# Redesigning an antibody against a PilZ domain-containing protein

The target is a PilZ domain-containing protein from Oceanospirillaceae.

Target sequence: MVSNPVNQREHPRFQPRQTISCQDLDGRISGRVMNLSESGFMLMSNAPSDVNESLIFRLELPLTPPHQITITSETIWCQKSSYSDEYGIGIQITQIDDLAYAALRRFLGDTNQATAA

Starting antibody Fv, numbered sequentially along each chain: VH: EVQLQESGPSLVKPSQTLSLTCSVTGDSITSELWSWIRKFPGNKLEYMGYIWTSGSAYYHPSLKSRISITRDTSKNQYYLQLNSVTTEDTATYYCARLTFMYWGQGTSVTVSS VL: DIVLTQSPATLSVTPGDSVSLSCRASQSVRKNLHWYQQKSHESPRLLIKYASTLLSGIPSRFSGSGSGTDFTLSINSVETEDFGMYFCQQLYSNPYTFGGGTKLEIK

Predicted complex (target, then binder):
């Protein structure tokens, strides 16, 4: 069986020091970001997502001032937690506007807001 | 209930700028993504572009040199501007929330001398 | 650009017939394929999202199937209010695109 492409990440992942809330625009999926990069994130979610599902997410970046970004995405993997009724979801960012990308880059570059995972 | 309504001229002369307004009620334009779509004679639909929650916009590459999508958050409106129109821009223009559950009624625009 | 090709261009049927409308993508759109109905003088109405999810309020005689490049909208026992244009749309990759449409008309 071929392993999933977690081993093929192009960008380093960071654990946020403050909670980043995350929800899709249809309101079905909400949760918190467990790690984040320029190209994707892992979400701990109240609901599952199917592999290859396309979603639009809103993320609340804890910048000064707080800054909300919106991205389009594809679900790469989804696994139910063995410890809770939550789902771990691997998300690839597929489209992001220039302003949101700049905010994401600024957040990831601030060592006081995120640590390398 | 989310409602969208297009407004603007029904007739525009070639080489002029087409300007349309979409008025949105029942939802905030800063919390969703909003689009412009047009339907040509013969029932071909074209996705013209959309505006992100940040206020930046994506444009169809074929229109990028002459299209602008902007907003006025205080009026809860967003706008289409299409420069240098030709008769090939004659169409029914729709505004729609990007999820496409909500569309305006459409406004017919004719480009003619 | 991802080209969506709908067939047939026109489908003439009698109420009560069951029909299938085809949408084929030039490259995979996974399940990010959506179906709309547009009647004369009306705005498009979303029927099916993500290839197969029927929206609330849409009659159960409508269904969708497919993934990747081949998609089908089915109408079981067409009713007179179903006549009109049907469009598929992909939201997988910019620029987002529509199919050319299928006209469902009374025989």
């Amino acid at each position: 069986m071929v392993s999933n492409p977690v081993n093929q990440r192009e960008h380093p992942r960071f654990q946020p020091r403050q909670t980043i809330s995350c929800q899709d625009l249809d309101g079905r999926i909400s949760g918190r970001v467990m790690n984040l990069s320029e190209s994707g994130f892992m979400l701990m979610s109240n609901a599952p997502s199917d592999v290859n599902e396309s979603l639009i997410f809103r993320l609340e970046l804890p910048l000064t001032p707080p800054h909300q970004i919106t991205i389009t995405s594809e679900t790469i993997w989804c696994q139910k937690s063995s410890y809770s009724d939550e789902y771990g979801i691997g998300i690839q960012i597929t489209q992001i506007d220039d302003l949101a990308y700049a905010a994401l880059r600024r957040f990831l570059g601030d060592t006081n807001q995120a640590t390398a995972a | 209930e989310v409602q969208l309504q297009e407004s603007g001229p029904s007739l525009v002369k070639p080489s002029q700028t087409l300007s349309l307004t979409c008025s949105v009620t029942g939802d905030s334009i800063t919390s969703e993504l909003w689009s412009w779509i047009r339907k040509f004679p013969g029932n071909k639909l074209e996705y013209m572009g959309y505006i992100w929650t940040s206020g930046s916009a994506y444009y169809h590459p074929s229109l990028k040199s002459r299209i602008s999508i902007t907003r006025d958050t205080s009026k809860n409106q967003y706008y289409l501007q299409l420069n240098s129109v030709t008769t090939e821009d004659t169409a029914t223009y729709y505004c729609a929330r990007l999820t496409f559950m909500y569309w305006g009624q459409g406004t017919s625009v004719t480009v003619s001398s | 650009d991802i080209v969506l090709t709908q067939s047939p261009a026109t489908l003439s049927v009698t109420p009560g017939d069951s029909v299938s409308l085809s949408c084929r993508a030039s490259q995979s759109v996974r399940k990010n394929l959506h179906w709309y109905q547009q009647k004369s003088h009306e705005s498009p109405r979303l029927l099916i999202k993500y290839a197969s999810t029927l929206l609330s309020g849409i009659p159960s005689r409508f269904s969708g199937s497919g993934s990747g490049t081949d998609f089908t909208l089915s109408i079981n026992s067409v009713e007179t209010e179903d006549f009109g244009m049907y469009f598929c749309q992909q939201l997988y990759s910019n620029p987002y695109t529509f199919g050319g449409g299928t006209k469902l008309e009374i025989k």

Every structure and binding verdict here comes from computation, not from experimental measurement.

## 1. Heavy-chain W52V/T53Y

Heavy-chain W52V/T53Y underperforms the starting design, our baseline, by a wide margin in silico. In CDR-H2, W52 lies against target I71, T72, Q95, I96 and D97, while T53 touches and hydrogen-bonds to target T70. The candidate has no reliable pose, perhaps because valine covers too little surface or tyrosine is too bulky.

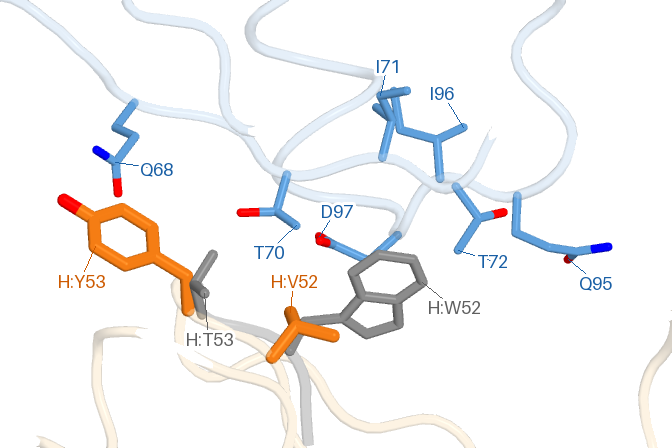
Heavy-chain W52V/T53Y overlaid on the baseline pose near target T70, T72 and D97, with old side chains gray, new ones orange and target residues blue. Each close-up shows one of several predicted models, with close polar atoms joined by dashes; the text counts only contacts that most of the models share.

## 2. Light-chain Y50H/N94S

The predicted effect of light-chain Y50H/N94S is strongly negative. Y50, in CDR-L2, rests on target S54 and hydrogen-bonds to its backbone; N94, in CDR-L3, hydrogen-bonds to target Q95. Both replacements are polar but shorter, so either might fall short of its partner. No dependable pose emerges to tell us.

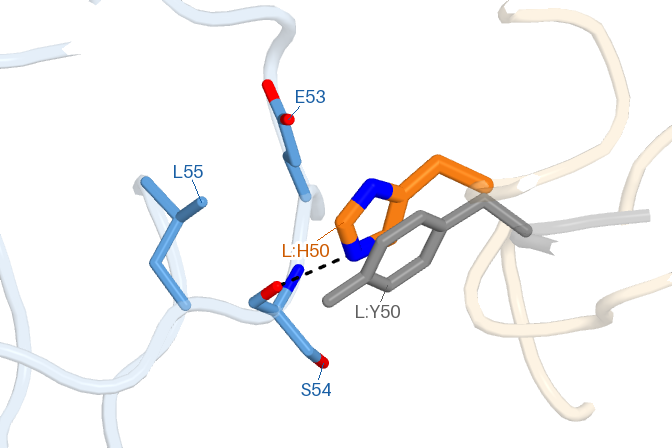
Light-chain Y50H beside target E53, S54 and L55.

## 3. Heavy-chain W52F/light-chain Y50F

Heavy-chain W52F/light-chain Y50F also underperforms badly in silico, leaving the placement uncertain. Both positions stay aromatic, but one offers a smaller ring to the target's I71 and I96 patch, and the other loses the hydroxyl that probably bonds to the target's S54 backbone. Either loss could matter.

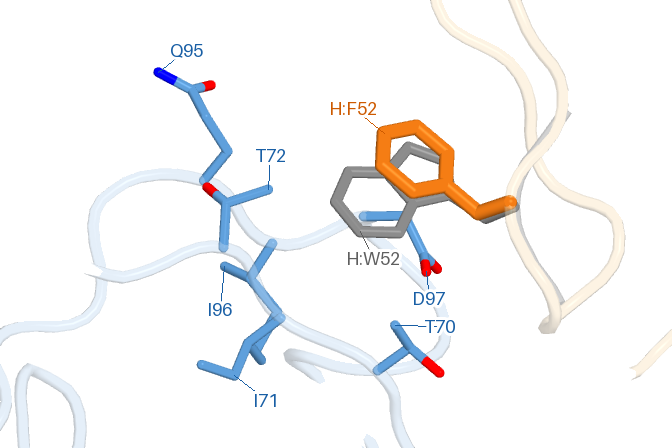
Heavy-chain W52F overlaid on the baseline pose near target I71, T72 and I96.

## 4. Heavy-chain S31Y/T53V

For heavy-chain S31Y/T53V, the predicted effect is sharply negative. S31, in CDR-H1, reaches target R58 through a backbone hydrogen bond, which tyrosine could in principle keep. Valine matches the shape of T53 but has no hydroxyl for target T70. That is a plausible cost, though there is no trustworthy pose to confirm it.

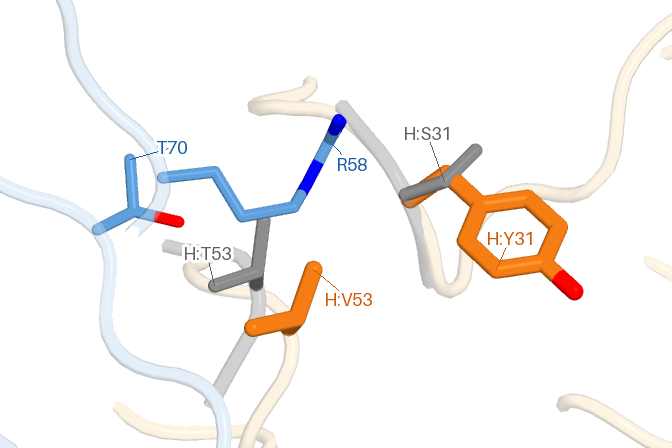
Heavy-chain S31Y/T53V overlaid on the baseline pose beside target R58 and T70.

## 5. Heavy-chain M101I/light-chain N94D

Heavy-chain M101I/light-chain N94D heavily underperforms in silico and finds no convincing pose. M101, in CDR-H3, has no consistent target contact, so any effect there may be indirect. Aspartate removes the hydrogen-bond donor of light-chain N94 and adds a negative charge, which may suit target Q95 less well.

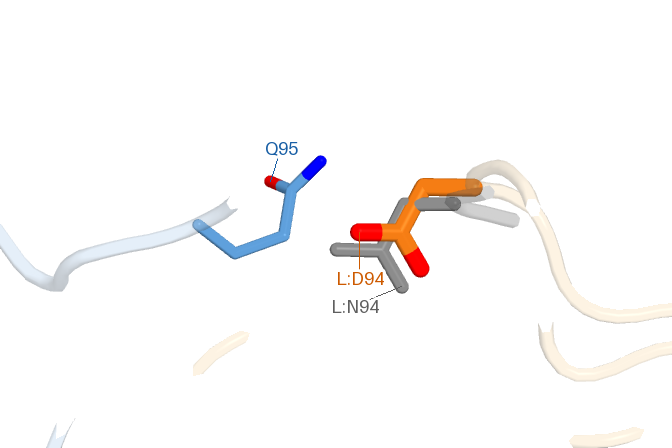
Light-chain N94D overlaid on the baseline pose beside target Q95.

## 6. Heavy-chain S54T

Heavy-chain S54T alone has a large negative predicted effect. This CDR-H2 serine hydrogen-bonds to target D97 and sits against target L99. Threonine keeps the hydroxyl, yet the complex can no longer be placed reliably. Its extra methyl may crowd the site or disturb the loop.

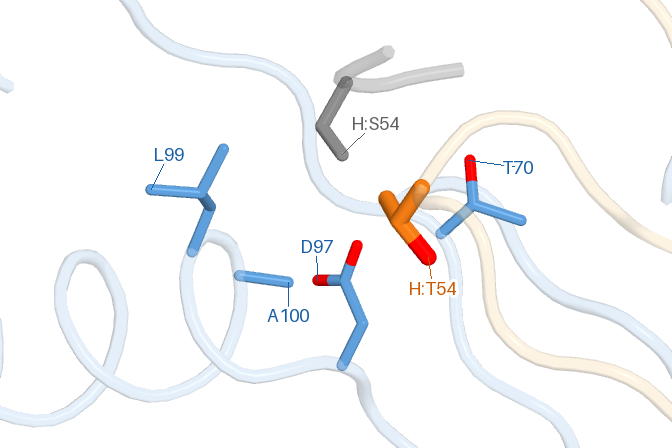
Heavy-chain S54T among target T70, D97, L99 and A100.

## 7. Light-chain Y96Q

With light-chain Y96Q, the candidate underperforms severely in silico and its pose is unresolved. Y96, in CDR-L3, has no lasting target contact, so contacts do not explain this. The ring may support neighboring antibody loops.

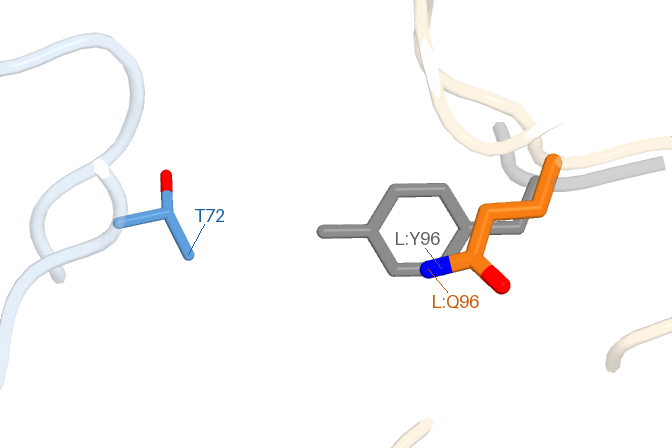
Light-chain Y96Q overlaid on the baseline pose near target T72.

## 8. Light-chain K49Y/Y92T

The predicted effect is strongly negative for light-chain K49Y/Y92T. Framework K49 only grazes target D26, and CDR-L3 Y92 only grazes target E74. Losing a positive charge near an aspartate might hurt, but such faint contacts, with no credible new pose, explain little.

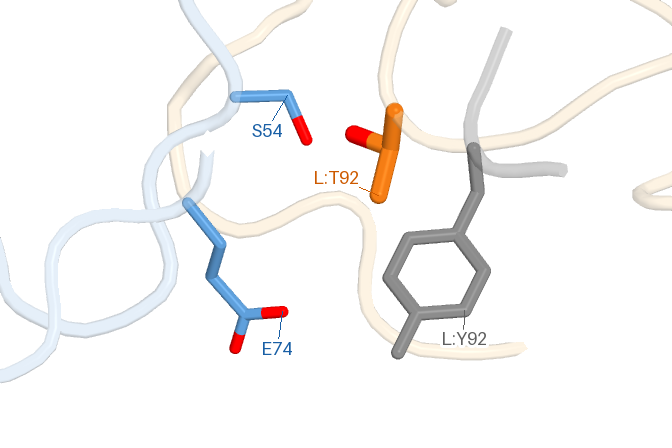
Light-chain Y92T near target S54 and E74.

## 9. Heavy-chain W52H

Heavy-chain W52H greatly underperforms in silico, with no reliable pose. This time the tryptophan is changed on its own. Histidine is smaller and more polar, and probably cannot span the two target stretches, I71 to T72 and Q95 to D97, that tryptophan covers together.

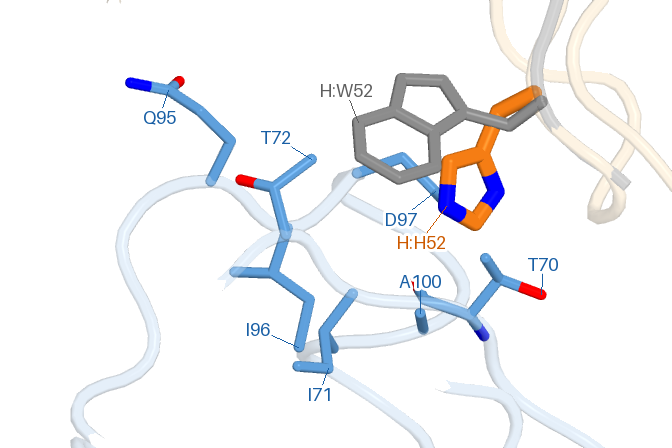
Heavy-chain W52H overlaid on the baseline pose near target I71, T72, I96 and D97.

## 10. Heavy-chain S56N/T99H

Heavy-chain S56N/T99H has a steeply negative predicted effect. S56, in CDR-H2, lies against target D97, and T99, in CDR-H3, brushes target D26. Both side chains grow, so crowding is possible, but the pose is too uncertain to locate the trouble.

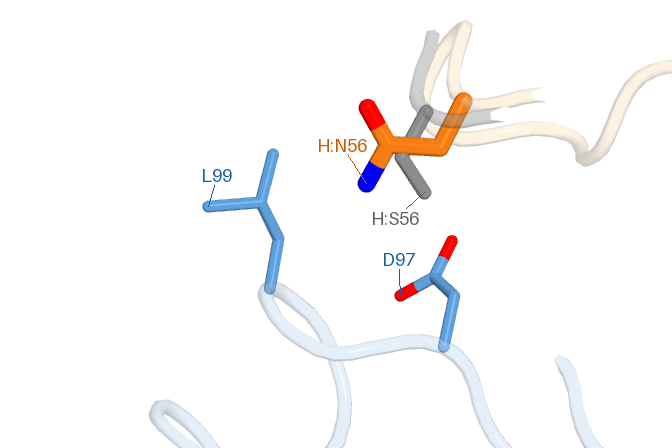
Heavy-chain S56N beside target D97 and L99.

## 11. Heavy-chain E32Y/light-chain N94H

Heavy-chain E32Y/light-chain N94H outperforms the baseline in silico. In CDR-H1, E32 merely skims target L25, whereas Y32 nestles against target L25, D26 and I56 and hydrogen-bonds to D26. Tyrosine seems well suited to this mix of greasy and acidic residues, and it removes a negative charge near D26.

Light-chain H94 keeps the hydrogen bond to target Q95 and adds packing against it. Either mutation could account for the gain, and both enter the new baseline.

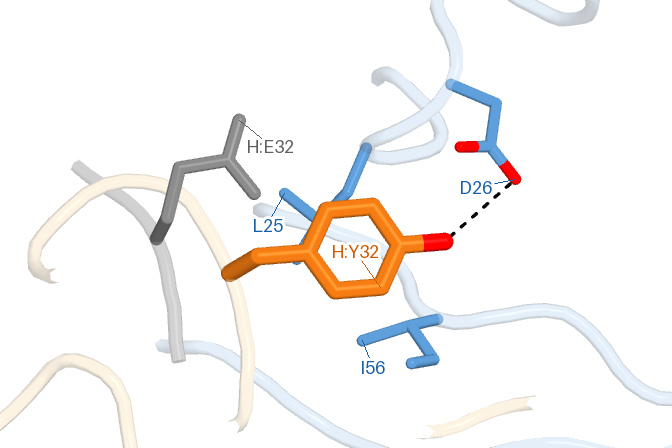
Heavy-chain E32Y beside target L25, D26 and I56.

## 12. Light-chain Y50D

The predicted effect of light-chain Y50D is positive. Like tyrosine, aspartate sits against target E53 and S54 and hydrogen-bonds to the S54 backbone, but it adds a second bond to S54. Light-chain K49 now bonds to that backbone too, while light-chain R30 loses its packing on target N52.

The richer hydrogen bonding probably outweighs that loss and the nearby charge of target E53. Neither histidine nor phenylalanine, tried earlier in pairs, offers an accepting oxygen. D50 joins the baseline.

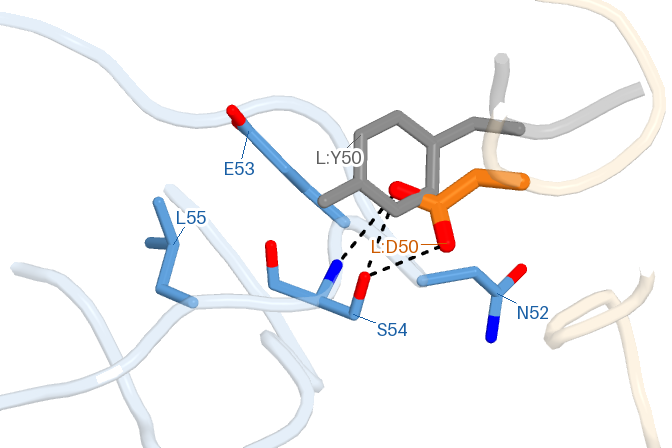
Light-chain Y50D beside target N52, E53, S54 and L55.

## 13. Light-chain K49H

Light-chain K49H underperforms by a long way in silico, and no dependable pose remains. The lysine now hydrogen-bonds to the target's S54 backbone. Histidine, like the tyrosine tried earlier, lacks its flexible reach and steady positive charge, which may be what this position needs.

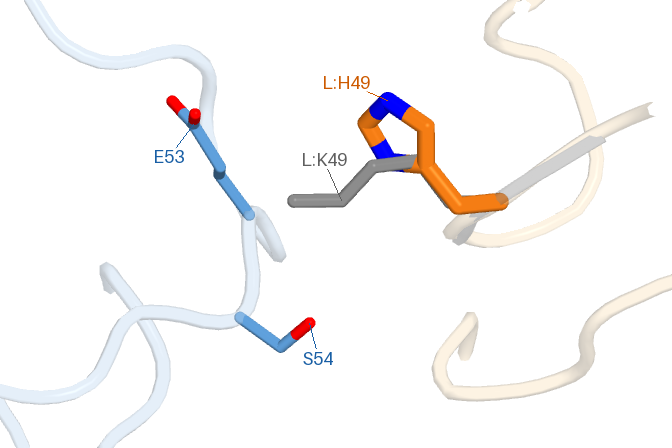
Light-chain K49H overlaid on the baseline pose beside target E53 and S54.

## 14. Heavy-chain W52S/light-chain N32Q

Heavy-chain W52S/light-chain N32Q gives a large negative predicted effect and an unsettled pose. The tryptophan's footprint now includes target T70, and serine could cover little of it. That is the likelier cause, although lengthening N32, a CDR-L1 residue in faint contact with target S54, may contribute.

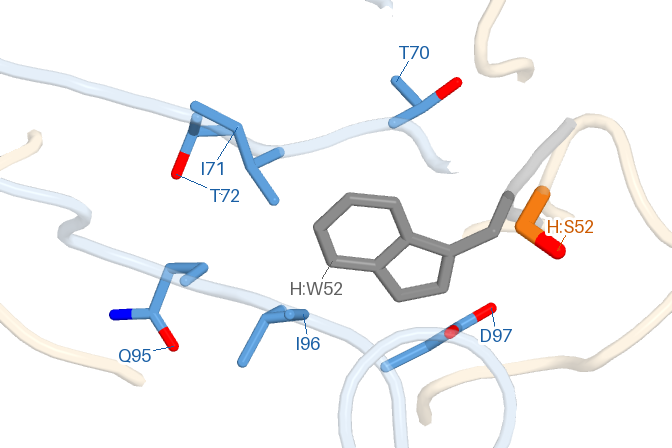
Heavy-chain W52S overlaid on the baseline pose near target T70, I71, I96 and D97.

## 15. Heavy-chain Y32V/Y50G

In silico, heavy-chain Y32V/Y50G drastically underperforms, without a credible pose. Valine cannot reproduce the hydrogen bond from Y32 to target D26 and offers less surface to target L25. Heavy-chain Y50, in CDR-H2, only brushes target Q95, but glycine there could leave a cavity. The two effects cannot be separated.

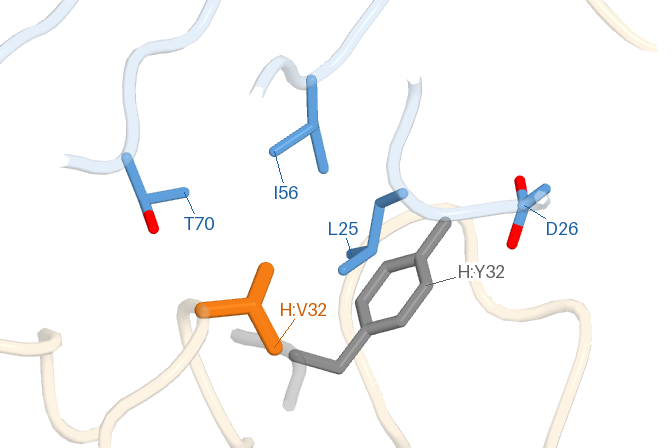
Heavy-chain Y32V near target L25, D26, I56 and T70.

## 16. Heavy-chain L33P/light-chain Y92R

For heavy-chain L33P/light-chain Y92R, the predicted effect is positive. In CDR-H1, L33 lightly touches target L25, I56, T70 and T72; proline instead packs against I56 and may stiffen the loop. Light-chain Y92 only skims target E74 and Q95, whereas arginine forms a salt bridge with E74 and a backbone hydrogen bond to Q95.

Charge pairing is an appealing explanation, but neither mutation is tested alone. The baseline takes both.

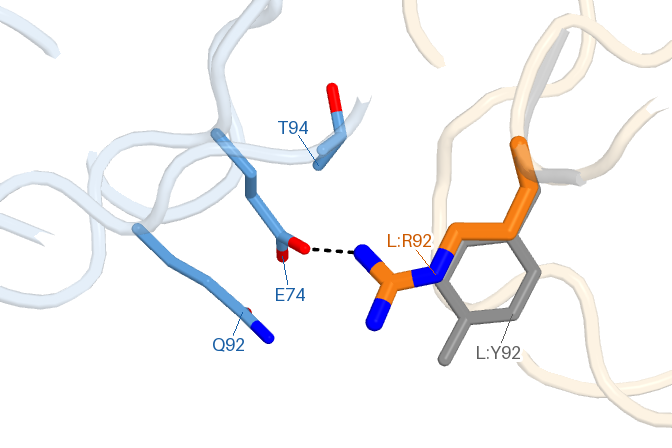
Light-chain Y92R near target E74, Q92 and T94.

## 17. Heavy-chain W52Q/light-chain Y96S

Heavy-chain W52Q/light-chain Y96S substantially underperforms in silico and cannot be placed with confidence. Glutamine lacks the flat surface that W52 spreads over target T70 to T72 and Q95 to D97. Serine removes a ring that grazes target T72 and Q95. Single mutations at both positions fared poorly earlier, so both may contribute.

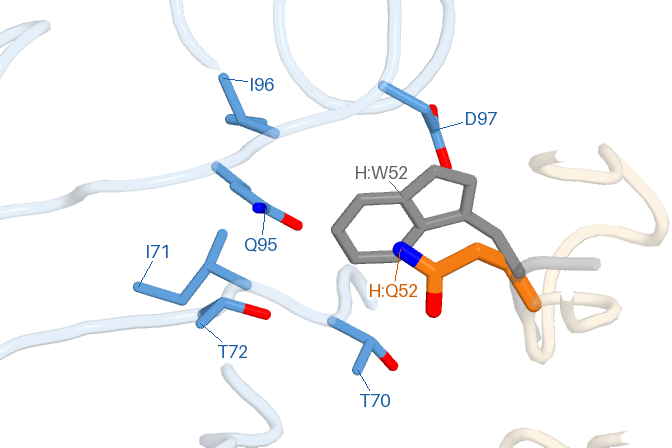
Heavy-chain W52Q overlaid on the baseline pose near target T70, T72, Q95 and D97.

## 18. Light-chain H94L

The predicted effect of light-chain H94L is strongly negative. Histidine both packs against and hydrogen-bonds to target Q95, while leucine keeps no stable target contact. Light-chain R92 also loses its backbone bond to Q95. This suggests that a suitable polar partner at position 94 helps seat the whole loop.

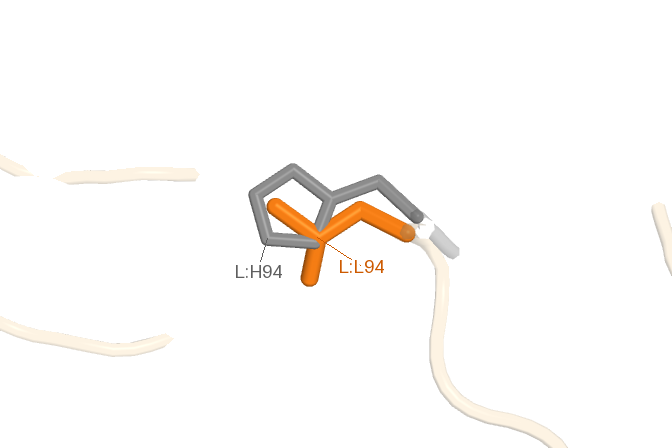
Light-chain H94L, with the baseline antibody overlaid on the candidate's pose.

## What this target wants

The best design is candidate 16, which carries heavy-chain E32Y/L33P and light-chain Y50D/Y92R/N94H. It far outperforms the start in silico, and its interface is predicted with confidence.

Final sequence: VH: EVQLQESGPSLVKPSQTLSLTCSVTGDSITSYPWSWIRKFPGNKLEYMGYIWTSGSAYYHPSLKSRISITRDTSKNQYYLQLNSVTTEDTATYYCARLTFMYWGQGTSVTVSS VL: DIVLTQSPATLSVTPGDSVSLSCRASQSVRKNLHWYQQKSHESPRLLIKDASTLLSGIPSRFSGSGSGTDFTLSINSVETEDFGMYFCQQLRSHPYTFGGGTKLEIK

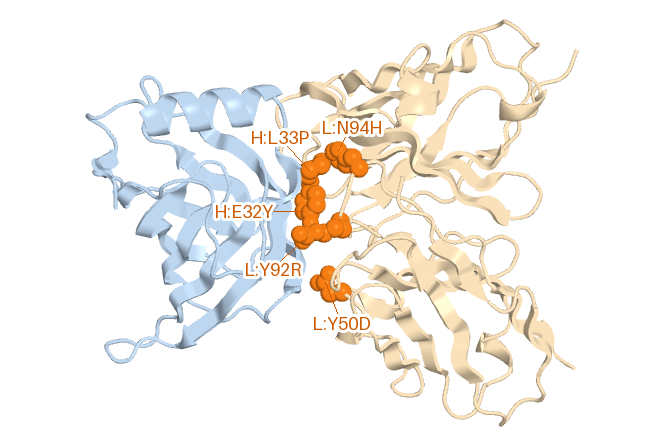
The final complex, with the target pale blue, the antibody pale orange and side chains that differ from the start as orange spheres.

On the heavy chain, the predictions favor a broad aromatic, W52, across target T70 to T72 and Q95 to D97. Around it they favor small hydroxyl residues: T53 for target T70, and S54 and S56 for target D97. The target's L25, D26 and I56 patch suits Y32, supported by packing from P33, L98 and T99 on I56 and a salt bridge from R97 to D26.

On the light chain, they favor polar and charged partners: K49 and D50 hydrogen-bonding to target S54, R30 and R92 pairing with target E74, and H94 packing against and bonding to target Q95.

The predictions argue against shrinking heavy-chain W52, adding even a methyl to heavy-chain S54, replacing light-chain K49 with a ring, or putting leucine at light-chain 94. They also favor keeping light-chain Y96, despite how little it touches the target.